# Designing a minibinder against a PD(D/E)XK endonuclease domain-containing protein

The target was a PD(D/E)XK endonuclease domain-containing protein.

Target sequence: MAHETAKVGAVSEQLAVAILMANGWDVNIPVAVEAYDLIAEDPEDKRLKRIQVKTVKVRKDAGNKGQLVIKGVKSSGKVYTEDEAHYLAGLYGTYLFLVPNTGQTEYAAKDATQACKKWRTLTLDKRN

Starting binder: MKELLRRMISEFERLKREGVSKEEALDAFRDFLREAVSAYESGDGISDEEFELLVQYLISQLKEFRGKKSSFPEYEVEEYLNQ

A model of the two together, with the target as the first chain:
């Protein structure tokens, strides 16, 4: 439903920011509307990264049921080019998958286990 | 959920007053964020708007500890607590 989708979208952006900060990223929100949502300093290399936050979608069609999908497109349908974003950050519950942007329309993983192995994953849980 | 926000405010005020390390502030941030997420997911009467306010507040507090400016909706927090 449109209202529910819009609320989840807004909540997703703020939660993604919080998860990044919880994992040592220094997050800045751009002053102007850009092709990416965030600029944040990566604690691994101390370089600024352009990050576009997306909500992970779970496929329901029979051939791909359960597949996790992160869309690499804007609302216009155009891809985020590599110059527009370094990462697409897919929010899935409290997991944030950092997917390197290679200009594709979508990025997929068979399930959450594969996603965690495939993509750099930030979580809130620092204890096992 | 007003109690959670009041605890957040009280704790971050204490941390600032005591001059704790950035690592201690980050630990508090993580703990409160986990608590807020747990309450939101369990349906303990926390709305999307309330959850977003809690998260925005936490973000603002950690940024202040790191000496950075934040867009902090102080009047929204105060309005929420006074309802």
């Amino acid at each position: 439903m449109a209202h529910e989708t819009a609320k989840v979208g807004a909540v997703s952006e703020q939660l993604a920011v919080a998860i990044l900060m919880a994992n040592g990223w220094d997050v800045n929100i751009p002053v102007a509307v850009e092709a990416y949502d965030l600029i944040a300093e990566d604690p691994e290399d101390k370089r600024l990264k352009r990050i576009q936050v997306k909500t992970v979608k779970v496929r329901k069609d029979a051939g791909n049921k359960g597949q996790l999908v992160i869309k690499g497109v804007k609302s216009s349908g155009k891809v985020y080019t590599e110059d527009e974003a370094h990462y697409l950050a897919g929010l899935y519950g409290t997991y944030l998958f950092l997917v390197p942007n290679t200009g594709q329309t979508e990025y997929a993983a068979k399930d959450a286990t594969q996603a965690c192995k495939k993509w750099r994953t930030l979580t809130l849980d620092k204890r096992n | 959920m007003k109690e959670l926000l009041r605890r957040m405010i009280s704790e971050f005020e204490r941390l600032k007053r005591e001059g704790v390390s950035k690592e201690e502030a980050l630990d508090a941030f993580r703990d409160f964020l986990r608590e807020a997420v747990s309450a939101y997911e369990s349906g303990d009467g926390i709305s999307d708007e309330e959850f977003e306010l809690l998260v925005q507040y936490l973000i603002s507090q950690l940024k202040e500890f790191r000496g950075k400016k934040s867009s902090f909706p102080e009047y929204e927090v105060e309005e929420y607590l006074n309802q």

All structures and effects on binding below were computed rather than measured, and may be mistaken.

## Trial 1: F29L

In the binder's helix 2, F29 rested against the target's helical residues A18 and A22. Computed binding went down with leucine in its place, and the starting design remained the incumbent. L29 still reached A22 but no longer A18. Alanines project very little from a helix, so covering both probably required the larger aromatic ring.

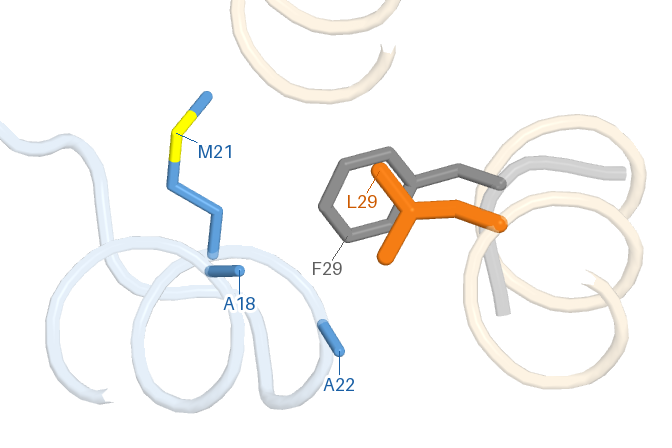
F29L beside target A18, M21 and A22, with the old side chain gray, the new one orange and target residues blue. Each close-up shows one of several predicted models, with close polar atoms joined by dashes; the text counts only contacts that most of the models share.

## Trial 2: S10A + A36S + V55L

Binder V55, in helix 3, touched target Q14, while S10 in helix 1 and A36 in helix 2 had no lasting contact with the target. The combination was predicted to be beneficial and became the incumbent. L55 kept Q14 and added target L15, and the other two positions stayed off the interface. Leucine's longer reach plausibly buried more nonpolar surface, although this replacement was never tested alone.

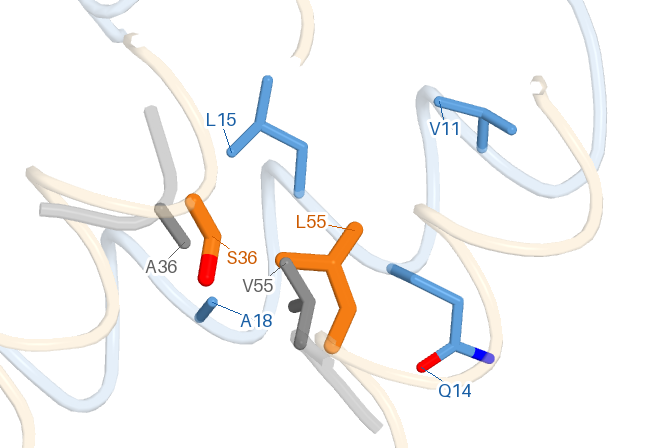
V55L and A36S with target V11, Q14, L15 and A18.

## Trial 3: K63Q

K63, in binder helix 3, only grazed target M21, V27 and N28. With glutamine there, computed binding went up, and the replacement was carried forward. Q63 settled against M21 and hydrogen-bonded to the backbone of V27, in a target strand. A neutral amide can both donate and accept hydrogen bonds and costs less to bury than a charge, which may explain its fit between a methionine and exposed backbone.

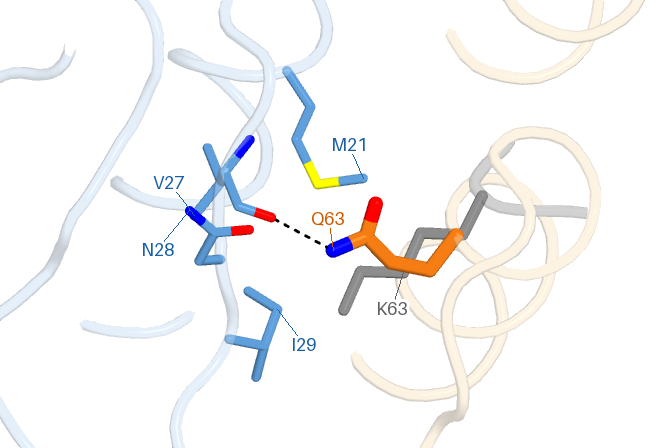
K63Q with target M21, V27, N28 and I29.

## Trial 4: L33P

From within binder helix 2, L33 contacted target A18 and the target loop residue L124. Proline was predicted to be strongly deleterious and was discarded. The variant could not be placed reliably on the target, so its contacts were unknown. Proline lacks the backbone NH needed for helical hydrogen bonding, and it probably distorted the helix while also removing a useful hydrophobic side chain.

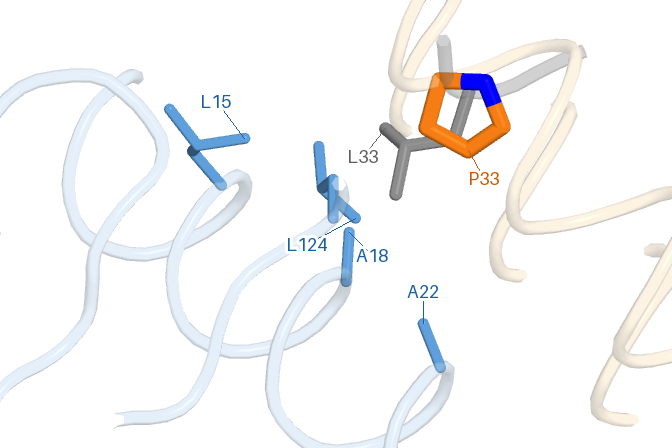
L33P with target L15, A18, A22 and L124.

## Trial 5: E76P

E76 sat in binder helix 4, without a regular partner on the target. Computed binding hardly moved, and the incumbent stood. P76 also lay off the interface, and new contacts from binder S71 and F72 to target I29 brought no evident benefit. Compared with position 33, this site probably tolerated proline because its helix did not carry the interface.

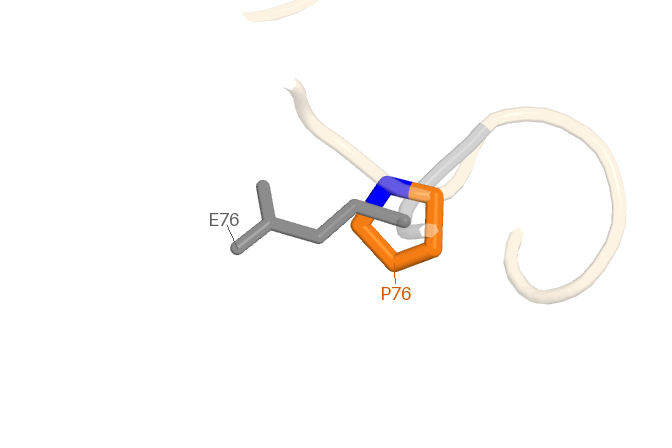
E76P, with no target residue near enough to be drawn.

## Trial 6: R30N + D48Q + E52L + L55Q

In binder helix 2, R30 touched target A22 and K126 and hydrogen-bonded to the A22 backbone. In helix 3, D48 skimmed target V11, E52 skimmed A10, V11 and Q14, and L55 lay against Q14 and L15. Computed binding went down sharply, and the set was dropped.

N30 still touched A22 but lost the hydrogen bond, while Q55 left L15 and only brushed target Q14 and A18. These losses apparently outweighed the closer contacts of Q48 with V11 and L52 with A10 and V11, as well as a new hydrogen bond from binder Q56 to Q14.

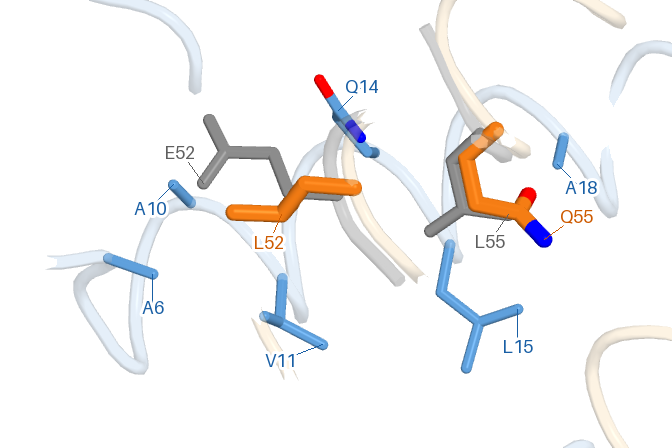
E52L and L55Q with target A10, V11, Q14, L15 and A18.

## Trial 7: R34L

R34, in binder helix 2, hydrogen-bonded to the backbone of target L124. The replacement was predicted to be neutral and was not kept. L34 leaned on L124 instead, and binder E49 gained a salt bridge to target K7. The new contacts may have roughly repaid the lost hydrogen bond.

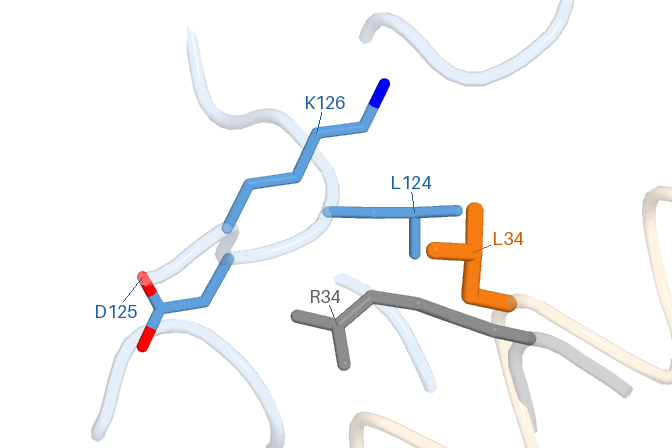
R34L with target L124, D125 and K126.

## Trial 8: D27R + D31R + A39L + E52L

In binder helix 2, D27 formed a salt bridge with target K126, whereas D31 and A39 had no consistent target contact. E52 lightly touched target A10, V11 and Q14. Together the replacements sent computed binding up, and all four entered the incumbent.

L52 now fitted closely against A10, V11 and Q14, and binder E49 came to rest on target K7. R27 gave up the salt bridge, and R31 and L39 stayed clear of the target. Leucine likely suited the largely nonpolar patch better than a carboxylate did, but its share of the gain was not isolated. The same replacement had appeared in trial 6, where its companions may have masked a benefit.

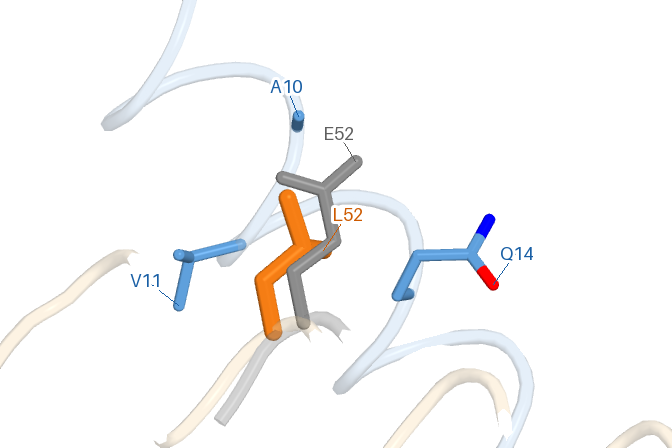
E52L with target A10, V11 and Q14.

## Trial 9: F29L + F51Y + L52W + Q56L

Binder F29 covered target A18, M21 and A22. Along helix 3, F51 met target V11 and L15, L52 met A10, V11 and Q14, and Q56 met Q14. The prediction was strongly deleterious, leaving the incumbent in place.

Every replaced position lost something: L29 kept only A22, Y51 lost L15, W52 lost A10, and L56 had little hold on Q14. Binder E49 also ceased to rest on target K7, and binder K68 lost a hydrogen bond to target N28. F29L had already lowered computed binding alone, and the bulkier side chains may have worsened the fit further.

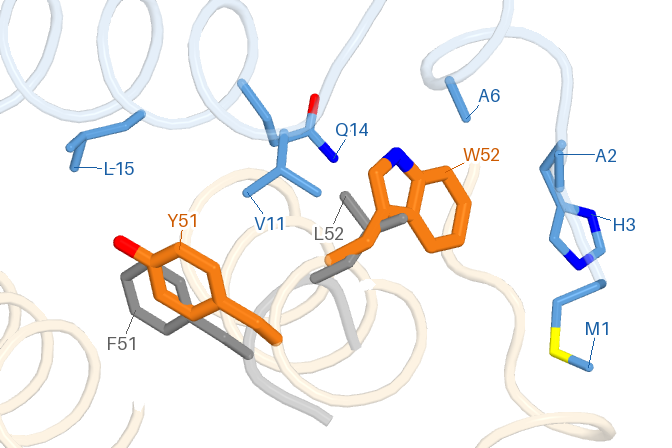
L52W and F51Y with target residues including A6, V11, Q14 and L15.

## Trial 10: I9V + K69N + N82A

Binder I9 in helix 1, K69 in a loop and N82 in helix 4 all lacked persistent target contacts. Computed binding stayed level, so none of the replacements was retained. N69 just reached target I29, while V9 and A82 remained apart from the target, probably too little change at the interface to matter.

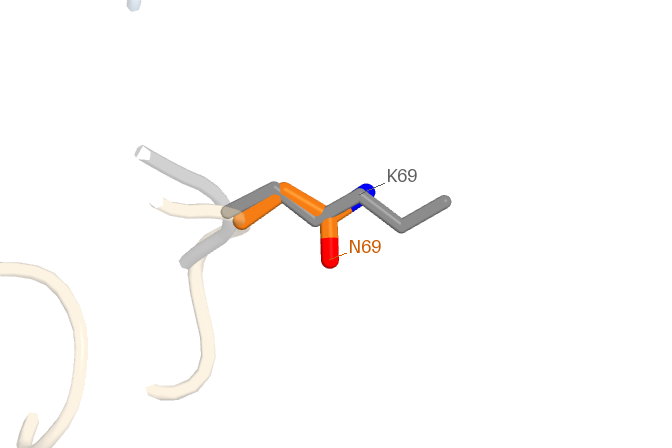
K69N, with no target residue within drawing range.

## Trial 11: L52Y + L55W + Q56K + I59Q

All four residues lay in binder helix 3 and touched target Q14. L52 also contacted target A10 and V11, L55 contacted L15, and I59 spanned V17, A18 and M21. Computed binding went far down, and the variant was rejected. No dependable arrangement of the complex emerged. Large rings may have crowded the target helix while glutamine weakened the hydrophobic patch at position 59, but these effects could not be separated.

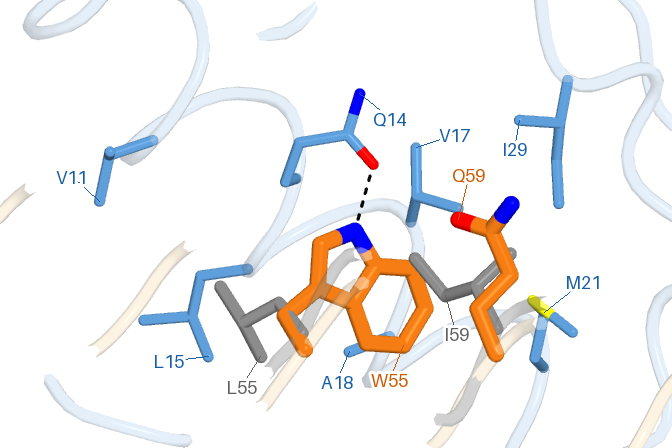
L55W and I59Q with target residues including Q14, L15, V17, A18 and M21.

## Trial 12: V20A + Y40R + R66N

The binder's loop residue V20 had no stable target contact, Y40 in helix 2 grazed target V11, and R66 in helix 3 hydrogen-bonded to the backbone of target W25. This set was predicted to be neutral, and the incumbent was unchanged. Binder A20 stayed off the interface, R40 still grazed V11, and N66 exchanged the hydrogen bond for a faint contact with target M21. The bond to W25 therefore seemed dispensable in this setting.

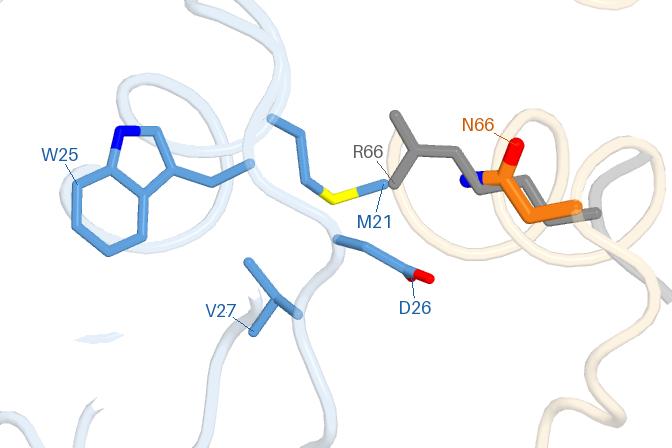
R66N with target M21, W25, D26 and V27.

## Trial 13: R30F + V37H + L52Q + Q56S

In binder helix 2, R30 touched target A22 and hydrogen-bonded to its backbone, and V37 sat against the target's loop residues T94 and L124. Binder L52 covered target A10, V11 and Q14, and Q56 touched Q14. A large drop in computed binding followed, and nothing was carried forward.

F30 reached target A22, L124 and K126 but could not make the hydrogen bond. H37 kept only T94, Q52 kept only V11, and binder I59 lost target A18. Meanwhile S56 hydrogen-bonded to Q14, and binder D48 closed in on V11. Those gains apparently could not offset the lost backbone bond and hydrophobic coverage.

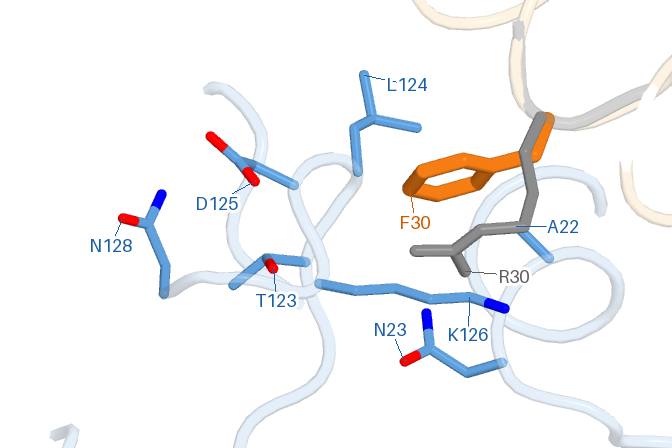
R30F with target residues including A22, N23, L124 and K126.

## Trial 14: V77A

V77, in binder helix 4, made no sustained contact with the target. Shortening it left computed binding essentially unchanged, and valine was retained. A77 was likewise outside the interface, which probably explained the indifference.

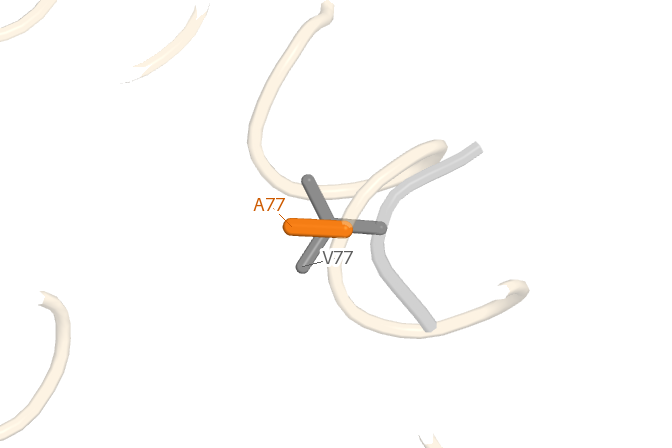
V77A, with no target residue close enough to show.

## Trial 15: L26M + F29Y + L33Y + D48Y

In binder helix 2, L26 brushed target M21 and A22, F29 lay over A18, M21 and A22, and L33 bridged A18 and L124. Binder D48 skimmed target V8 and V11. The combination was predicted to be highly deleterious and was set aside. Its position on the target was too uncertain for contacts to be read. Tyrosines at 29 and 33 may have forced extra bulk and unpaired hydroxyls into the snug nonpolar site around A18.

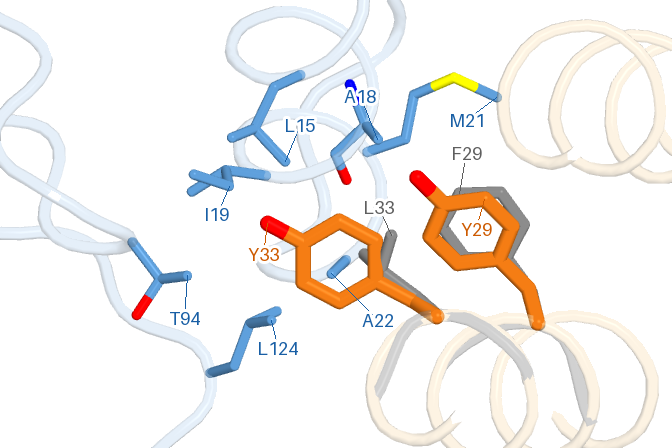
L33Y and F29Y, overlaid on the incumbent's pose, with target residues including A18, M21, A22 and L124.

## Trial 16: L52A + L55E + L62W

These leucines lined binder helix 3, with L52 on target A10, V11 and Q14, L55 on Q14 and L15, and L62 on M21. Replacing them drove computed binding steeply down, so all three stayed.

A52 only just reached V11 and Q14, whereas E55 and W62 kept their predecessors' partners. Elsewhere, binder E49 no longer rested on target K7, nor I59 on Q14, and binder Q63 lost its hydrogen bond to target V27. Alanine was probably too short, glutamate put a charge beside nonpolar L15, and tryptophan may have displaced its neighbours.

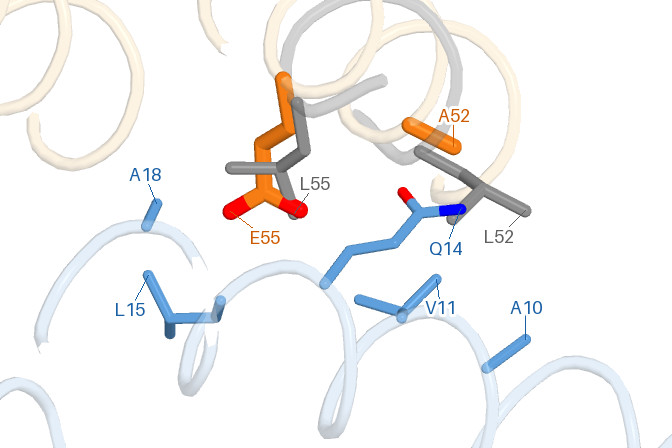
L55E and L52A with target A10, V11, Q14, L15 and A18.

## Trial 17: Y40R

Binder Y40, in helix 2, had only a glancing contact with target V11. On its own, the replacement was predicted to be neutral and was not adopted. R40 touched V11 just as lightly, suggesting, as in trial 12, that this position contributed little.

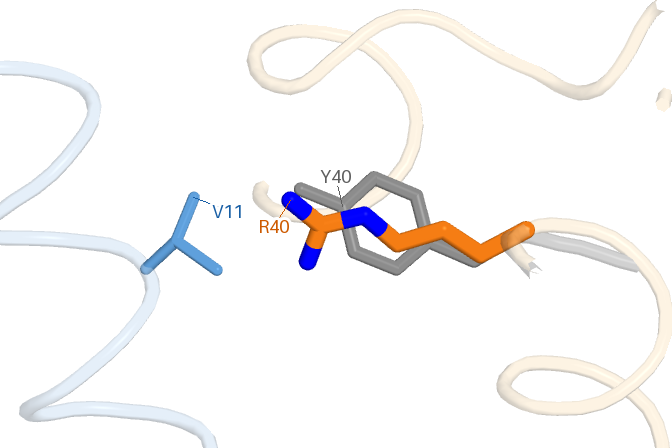
Y40R with target V11.

## The best design and what the predictions favored

The best design was the incumbent from trial 8, carrying S10A + D27R + D31R + A36S + A39L + E52L + V55L + K63Q. Its computed binding was far above that of the start, and its interface was modelled with confidence.

Final binder: MKELLRRMIAEFERLKREGVSKEEALRAFRRFLRESVSLYESGDGISDEEFLLLLQYLISQLQEFRGKKSSFPEYEVEEYLNQ

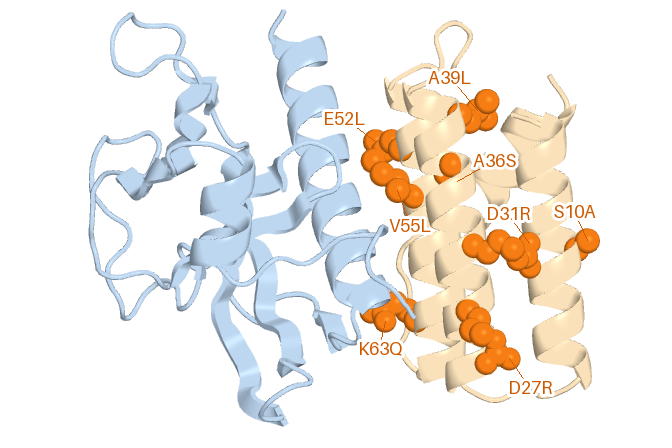
The final complex, with the target pale blue, the binder pale orange and side chains that differ from the start as orange spheres.

The predictions favored a closely fitted hydrophobic face along the target helix from A10 to A22. Binder helix 3 supplied phenylalanine at 51, leucine at 52, 55 and 62, and isoleucine at 59. Helix 2 added phenylalanine at 29, where leucine fell short, with L33 and V37 extending the face to target L124.

Polar contacts bordered this face. Glutamine at binder position 63, bonding to the backbone of target V27, had the clearest support. Binder R30 bonded to the backbone of target A22, Q56 touched target Q14, and E49 and K68 paired with target K7 and D26, though none was tested alone. The backbone bonds from binder R34 and R66 appeared replaceable, and position 40 and the sites tried in helix 4 were tolerant.

The predictions argued against proline at binder position 33 and, on the evidence of combined replacements, against polar or much bulkier side chains in the hydrophobic face, or a very small one at 52. They preferred nonpolar side chains just large enough to cover the target helix, with hydrogen bonds and charges at the edges.